The binder covered a largely helical surface of a bacterial DUF4160 domain-containing protein, where leucines, an alanine and a loop tyrosine formed a hydrophobic patch bordered by charged side chains. It was a 69-residue minibinder that met this surface mainly through its third and fourth helices.

Target sequence: MPTISMFYGIIIRMFCAPQEHNPPHFHAYYGEYKAIIDINTCELTEGNLPSKQLKLVLAWAELRQEELLANWSLAMNSELPFKIDPLK

Starting binder sequence: SEEVKRNLTKAINEIIKNAKMQAVIENGYLALEKLPREENLELMVEFIKMVQEIKTPEKQARILNKLLQ

Structure prediction before any mutation:
Amino acid sequence: MPTISMFYGIIIRMFCAPQEHNPPHFHAYYGEYKAIIDINTCELTEGNLPSKQLKLVLAWAELRQEELLANWSLAMNSELPFKIDPLK
Amino acid sequence: SEEVKRNLTKAINEIIKNAKMQAVIENGYLALEKLPREENLELMVEFIKMVQEIKTPEKQARILNKLLQ
């Protein structure tokens, strides 16, 4: 269950095959909140985050979309995703 | 601080000046309107940095939109 980034108390994780299936997505955690973000749309698809944290995650996803898609390809081949630069 | 607000104003104006998409221009002006009363300047700084870093006009517009929501 690899953590691929962490910023502002938010943890970003990407799970690998065979547990994960398309469309490309990642998981975001903030305290007790859990959310699933679609990488192609950079939109919330499941769960919830507080307004500020959601804005940061969605914007970060736009910024790092190419790296997130590259990580998804690795994950679908049962390879470890790499770390992606956090928001600073 | 007032220096942070001045730097944000300059950065947003640069984004508007170089914008290749109407949505970026519109959201840039809305961000300028938001700036004087913004209580969360650190959030605004982060978003403007992201907009400056990214080269895709559609992504610039979407990031600005997420800030303005």
């Amino acid at each position: 269950m690899p953590t691929i980034s962490m910023f502002y108390g938010i943890i970003i994780r990407m799970f690998c095959a065979p547990q994960e299936h398309n469309p490309p997505h990642f998981h975001a955690y903030y305290g007790e909140y859990k959310a699933i973000i679609d990488i192609n749309t950079c939109e919330l698809t499941e769960g919830n985050l507080p307004s500020k944290q959601l804005k940061l995650v969605l914007a970060w996803a736009e910024l790092r979309q190419e790296e997130l898609l590259a990580n998804w390809s690795l994950a679908m081949n049962s390879e470890l995703p790499f770390k992606i630069d956090p928001l600073k | 601080s007032e220096e942070v607000k001045r730097n944000l104003t300059k950065a947003i104006n640069e984004i508007i000046k170089n914008a290749k998409m109407q949505a970026v221009i519109e959201n840039g002006y809305l961000a300028l309107e938001k700036l004087p009363r913004e209580e969360n300047l650190e959030l605004m700084v982060e978003f403007i940095k992201m907009v400056q870093e990214i080269k895709t006009p559609e992504k610039q517009a979407r990031i600005l939109n997420k800030l303005l929501q």

Every structure and binding outcome described here came from computation, not measurement. Each variant was made from and compared with the baseline, the best design up to that point.

With M50V, predicted affinity for the target fell sharply. Met50, on binder helix 3, had rested against target Ala59, Leu63 and Leu87, and the variant could not be placed reliably. A short, β-branched valine probably could not span these residues, and it is also less suited to a helix.

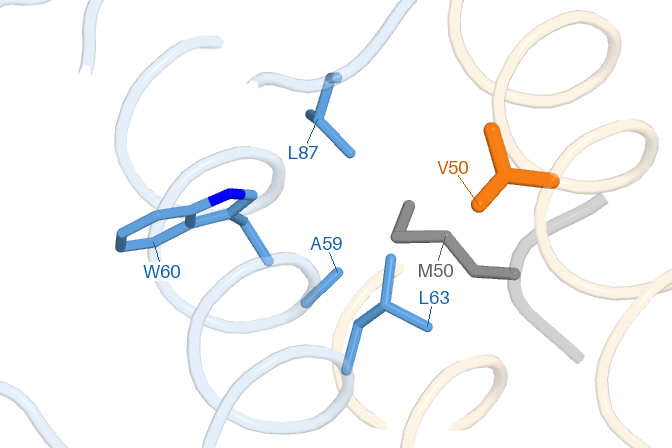
M50V is shown with the old side chain in gray, the new one in orange, and target Ala59, Trp60, Leu63 and Leu87 in blue. Throughout, dashed lines are the polar contacts of just the one model drawn; the discussion ignores those that don't recur across predictions.

Swapped into the baseline, M50F and R62H severely impaired modelled binding. No dependable binding mode emerged. A rigid ring may have fitted poorly where methionine lay, and histidine was unlikely to keep the salt bridge from binder Arg62, on helix 4, to target Glu62. Either could have been responsible.

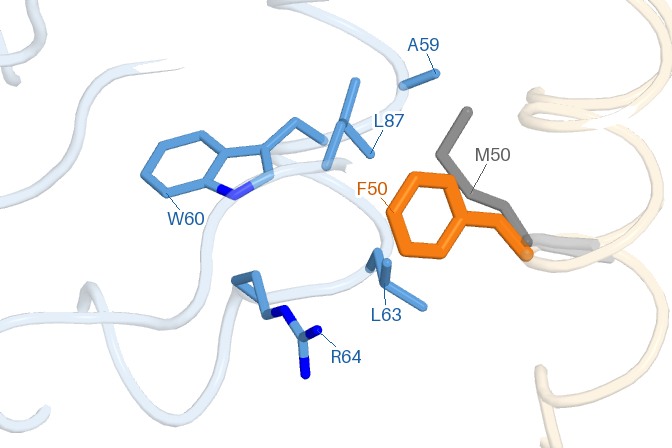
M50F is overlaid on the earlier pose, near target Ala59, Leu63 and Leu87.

The K59I and L67G variant was expected to bind far less avidly than the baseline. Its position on the target was uncertain. On helix 4, Lys59 had hydrogen-bonded to target Gln65 and the backbone of target Glu62, while Leu67 had grazed target Lys55. An isoleucine side chain cannot donate such bonds, and glycine may have loosened the helix.

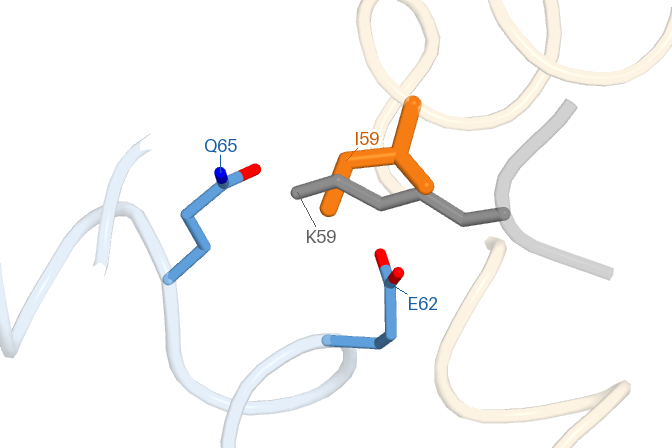
K59I is overlaid on the earlier pose, beside target Glu62 and Gln65.

The I63M replacement hurt predicted binding badly. Ile63, on binder helix 4, had leaned against target Glu62, and no convincing complex formed with methionine. Both residues are hydrophobic, which suggested that the compact shape of isoleucine mattered.

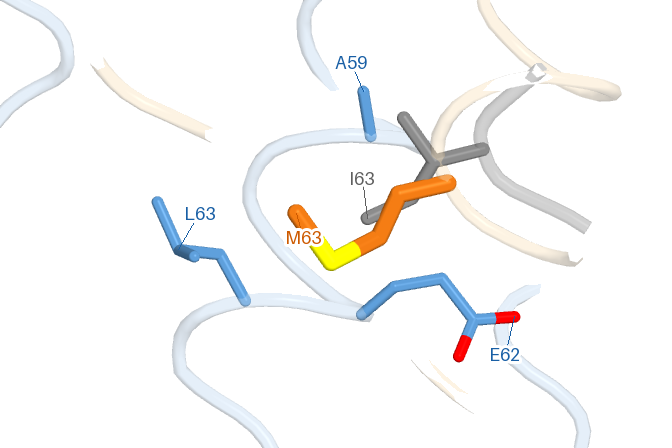
I63M is shown with target Ala59, Glu62 and Leu63.

With E53S, computed affinity increased. Binder helix 3 gave up a salt bridge to target Arg64, and the serine only brushed target Leu63, but binder Leu67 gained a backbone hydrogen bond to target Lys55. A small shift in seating may have outweighed the lost charge pair. E53S was carried forward.

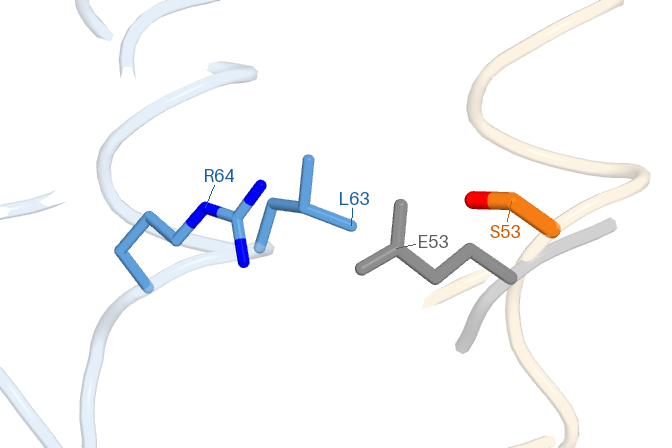
E53S is shown beside target Leu63 and Arg64.

Introduced into this new baseline, K66Q strongly impaired predicted binding. Lys66, on binder helix 4, had formed salt bridges with target Glu43 and Glu62 and lain against target Cys42 and Leu58. The variant had no reliable placement, perhaps because glutamine removed the charge without offering much nonpolar surface in return.

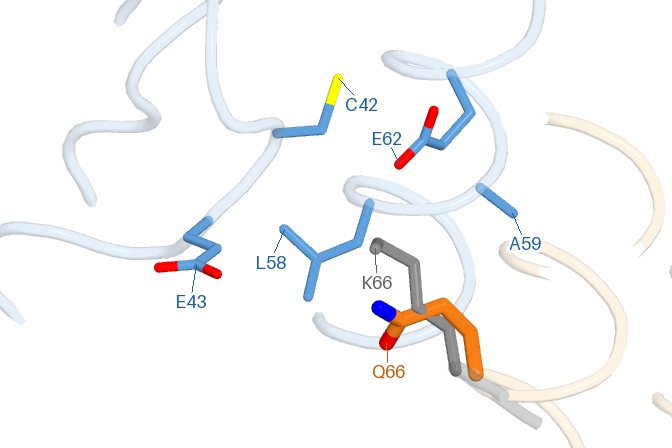
K66Q is shown among target Cys42, Glu43, Leu58 and Glu62.

The L43I and L67R variant was predicted to bind much less tightly than the baseline. Leu43 of helix 3 had contacted target Leu56, and binder Leu67 had made the backbone bond to target Lys55, but the new complex was poorly defined. Altered branching at position 43 or a positive charge near the target's lysines could have explained this.

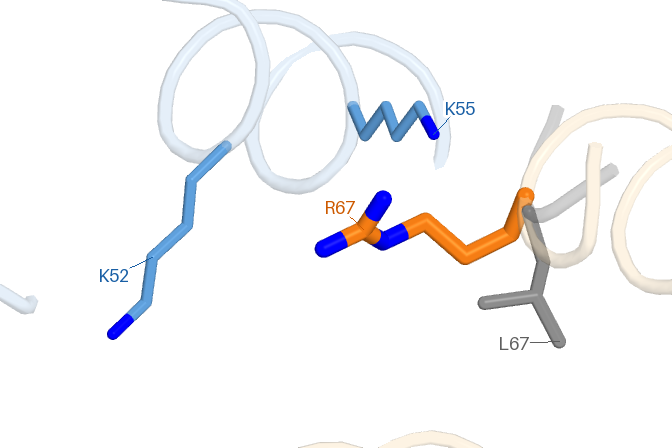
L67R is overlaid on the earlier pose, near target Lys52 and Lys55.

Together, E46N and I63L greatly hurt modelled binding. Glu46 of helix 3 had hydrogen-bonded to target Tyr8, and binder Ile63 had sat against target Ala59 and Glu62. Asparagine has less reach and leucine a different shape, but no trustworthy structure showed what had become of either contact.

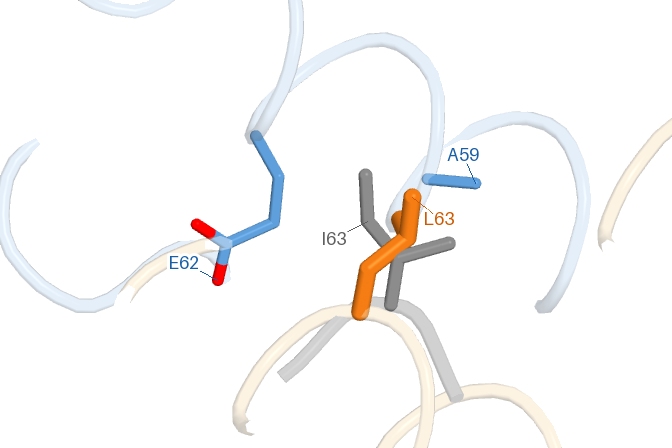
I63L is shown against target Ala59 and Glu62.

When I63M was repeated on the baseline carrying Ser53, predicted affinity again dropped steeply. The fit of binder Ile63 against target Ala59 and Glu62 gave way to an uncertain arrangement. The more flexible methionine thus appeared unsuitable in both backgrounds.

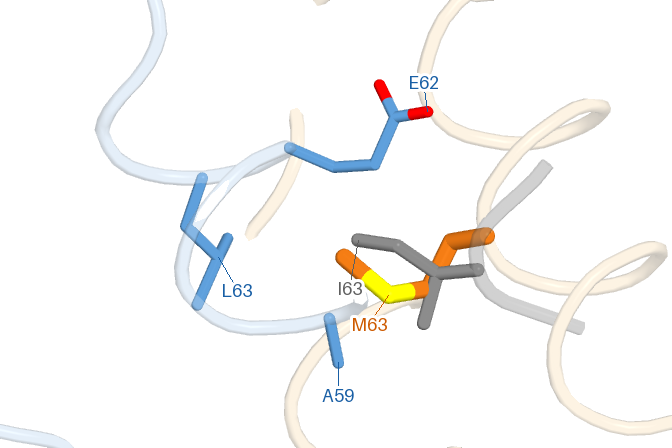
I63M is shown near target Ala59, Glu62 and Leu63.

Placed in the baseline, N40D boosted computed binding. Asn40, in a binder loop, had scarcely reached target Lys52, whereas aspartate formed a salt bridge with it. Adding a complementary charge without extra bulk probably explained the gain, although binder Lys59 lost a salt bridge to target Glu62. N40D was retained.

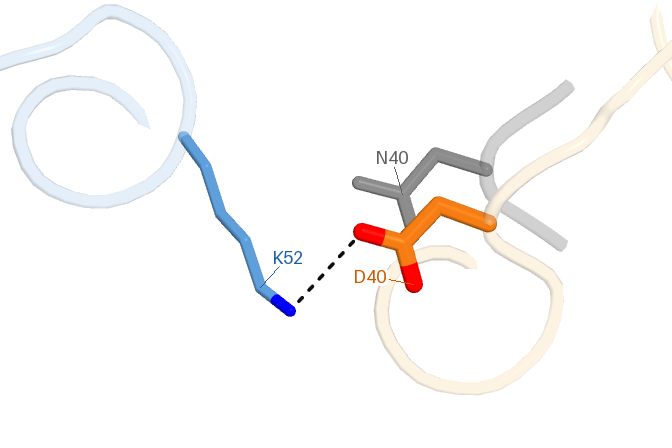
N40D is shown beside target Lys52.

The L43D and Q69E variant was expected to bind far more weakly than the baseline. Binder Asp43 paired with target Lys52 but abandoned the hydrophobic contact with target Leu56. At the binder's C-terminus, positions 67 and 69 both lost backbone hydrogen bonds to target Lys55. The new salt bridge, and added contact between binder Ile54 and target Leu63, apparently could not compensate.

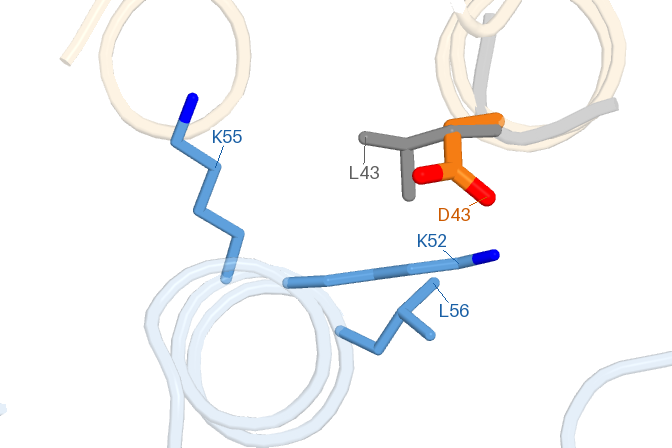
L43D is shown with target Lys52, Lys55 and Leu56.

The K66A replacement hurt predicted binding severely. Alanine lost the salt bridges to target Glu43 and Glu62 and only skimmed target Lys55 and Leu58. Binder Ile54 gained contact with target Leu63, but the links from binder Lys59 to target Glu66 and binder Gln69 to target Lys55 disappeared. Like glutamine, alanine seemed to offer too little in place of the charge.

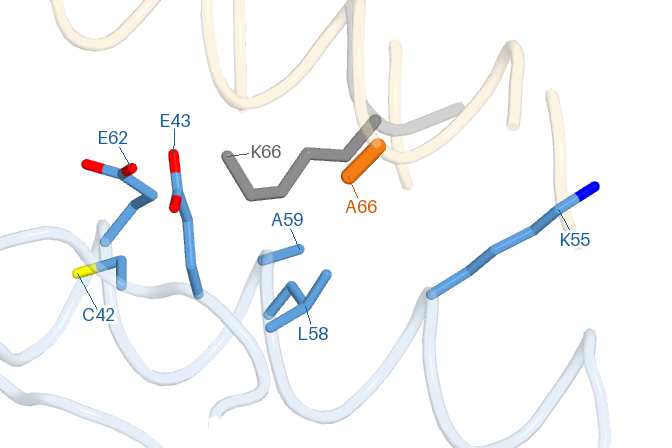
K66A is shown among target Glu43, Lys55, Leu58 and Glu62.

With I54A, modelled affinity rose. This binder loop position made only glancing contact with target Leu63 before and after, and binder Ile63 lost its contact with target Ala59. The contacts did not explain the improvement. Ala54 joined Ser53 and Asp40 in the baseline.

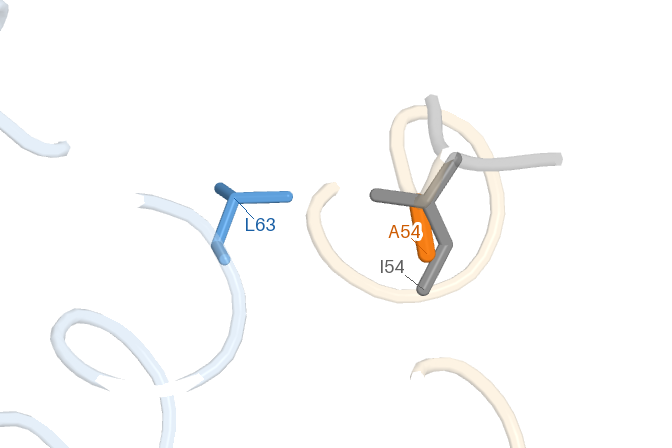
I54A is shown next to target Leu63.

Swapped into that baseline, M50A impaired predicted binding. Alanine still touched target Leu63 but no longer reached target Ala59 or Leu87, and binder Phe47 drew away from target Leu56. The reduced hydrophobic coverage probably outweighed new contacts from binder Lys59 and Lys66 to target Glu62.

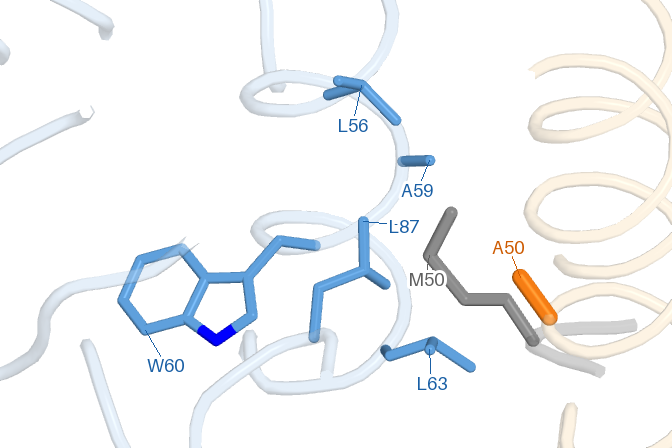
M50A is shown with target Leu56, Ala59, Leu63 and Leu87.

The D40W and E46F variant was predicted to bind much less avidly than the baseline. Binder Trp40 found no lasting partner in place of the salt bridge to target Lys52. Binder Phe46 lay against target Tyr8 and Leu56 but lost the hydrogen bond to that tyrosine and the contact with target Leu87. The missing charge pair was a plausible cause, though it was not tested alone and other contacts also shifted.

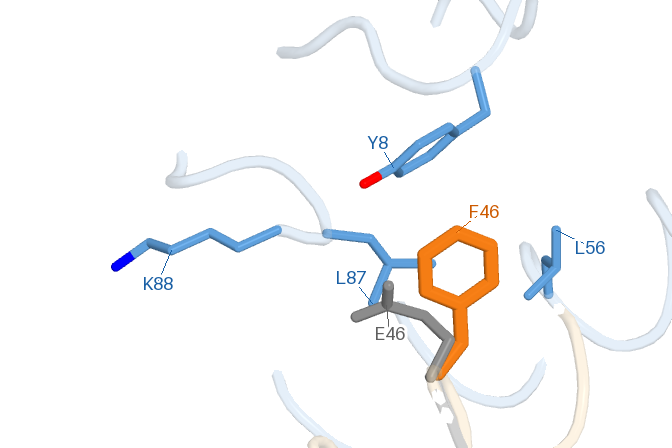
E46F is shown with target Tyr8, Leu56 and Leu87.

The combination of E46F and K66R hurt computed binding. Binder Arg66 kept the salt bridges to target Glu43 and Glu62 and added a bond to the backbone of target Cys42, while binder Phe46 left target Tyr8 for target Phe7 and Pro86. Binder Lys59 lost its hydrogen bonds, and binder Ile63 its contact with target Glu62, suggesting that the larger side chains had displaced helix 4.

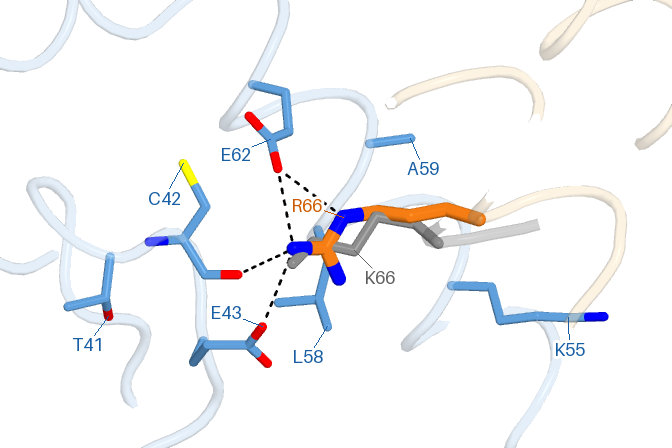
K66R is shown among target Cys42, Glu43, Leu58 and Glu62.

With E46I and S53E, predicted affinity increased. Binder Ile46 sat against target Tyr8 and Leu56 without the former hydrogen bond, and the restored Glu53 lightly touched target Leu63 and Arg64. An aliphatic residue may have suited the nonpolar surroundings of position 46 better than a carboxylate, but the replacements were not separated. Both were carried forward.

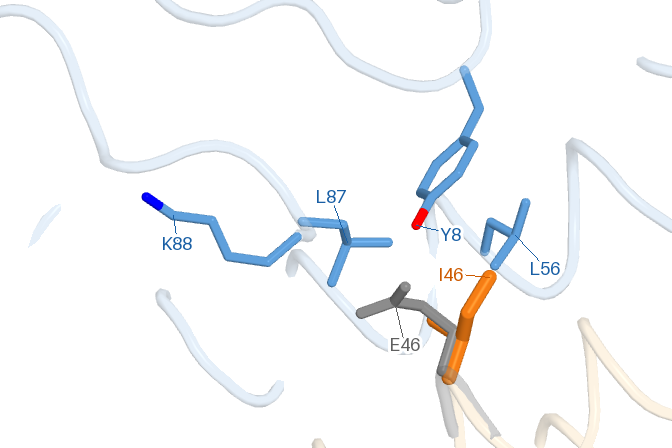
E46I is shown with target Tyr8, Leu56 and Leu87.

Introduced together, M50A and K66I boosted modelled binding. Binder Ala50 again kept only target Leu63, while Ile66 gave up the lysine's salt bridges and settled against target Lys55 and Leu58. Binder Lys59 gained a salt bridge to target Glu62, and binder Lys34 no longer lay near the like-charged target Lys55. Since M50A alone had been unfavorable, nonpolar packing by Ile66 may have driven the gain, but the baseline had also changed in between. Both replacements were kept.

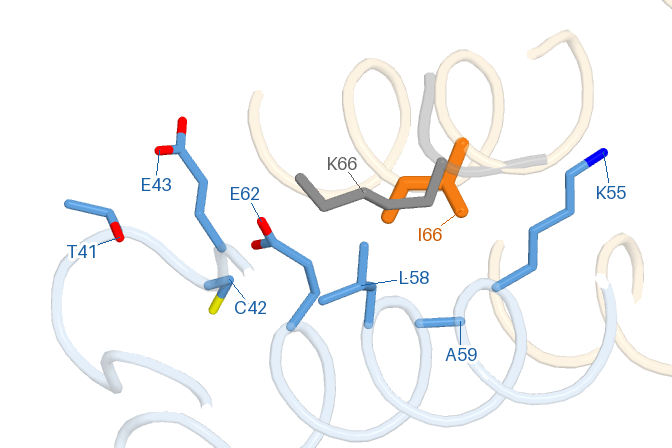
K66I is shown among target Glu43, Lys55, Leu58 and Glu62.

The F47L and P57E variant was expected to bind about as well as the baseline. Leu47, on helix 3, stayed against target Lys55 but lost target Ala59, which binder Ile63 now contacted, perhaps in compensation. Position 57, on helix 4, had no persistent target contact with either residue, and binder Leu67 lost its backbone bond to target Lys55. Neither replacement was adopted.

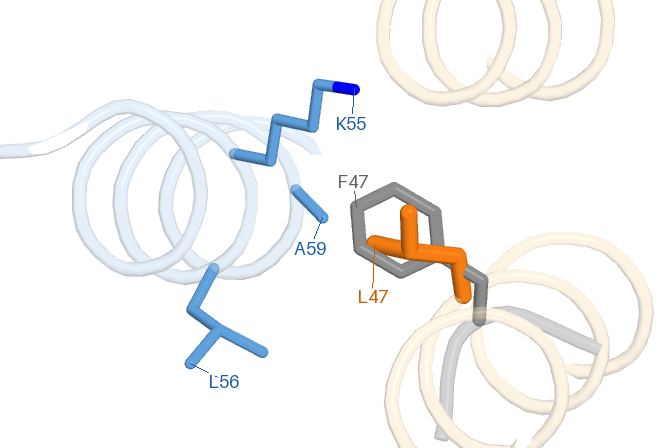
F47L is shown with target Lys55, Leu56 and Ala59.

The best design overall carried N40D, E46I, M50A, I54A and K66I, with position 53 returned to glutamate. It was predicted to bind far better than the starting design, through a confidently modelled interface.

Final binder sequence: SEEVKRNLTKAINEIIKNAKMQAVIENGYLALEKLPREEDLELMVIFIKAVQEAKTPEKQARILNILLQ

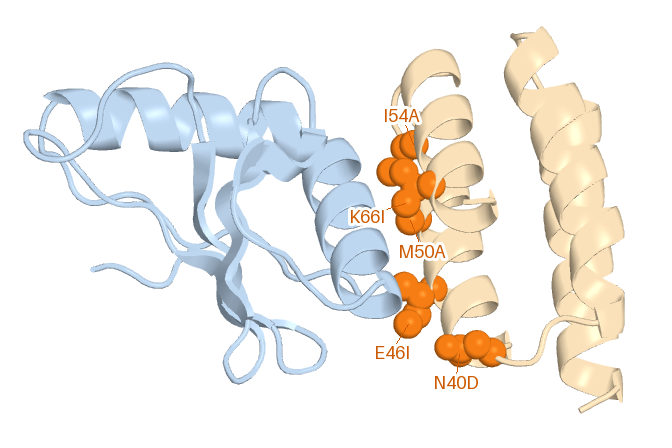
The final complex is shown with the target in pale blue, the binder in pale orange, and side chains that differ from the start as orange spheres.

Taken together, the predictions favored a binder that covered the target's hydrophobic patch with nonpolar side chains of modest size. On helix 3, Leu43 and Ile46 met target Leu56, with Ile46 also reaching target Tyr8 and Leu87, and Phe47 lay over target Lys55 and Ala59, although leucine appeared tolerable there. Position 50 favored methionine over valine or alanine in single replacements, and alanine was accepted only alongside Ile66. On helix 4, position 63 favored isoleucine over methionine. Position 66 appeared to need either a lysine paired with the target's glutamates or, as in the best design, an isoleucine against target Lys55 and Leu58.

Around this core, the predictions favored complementary charges: binder Asp40 facing target Lys52, binder Lys59 facing target Glu62 and Glu66, and binder Arg62 facing target Glu62. The salt bridge from binder Glu53 to target Arg64 seemed dispensable, and alanine was preferred to isoleucine at binder position 54. The predictions disfavored glutamine or alanine at position 66. Less certainly, because they were seen only in paired replacements, they also disfavored tryptophan at position 40, aspartate or isoleucine at 43, phenylalanine at 46 or 50, loss of the positive charge at 59 or 62, and glycine or arginine at 67.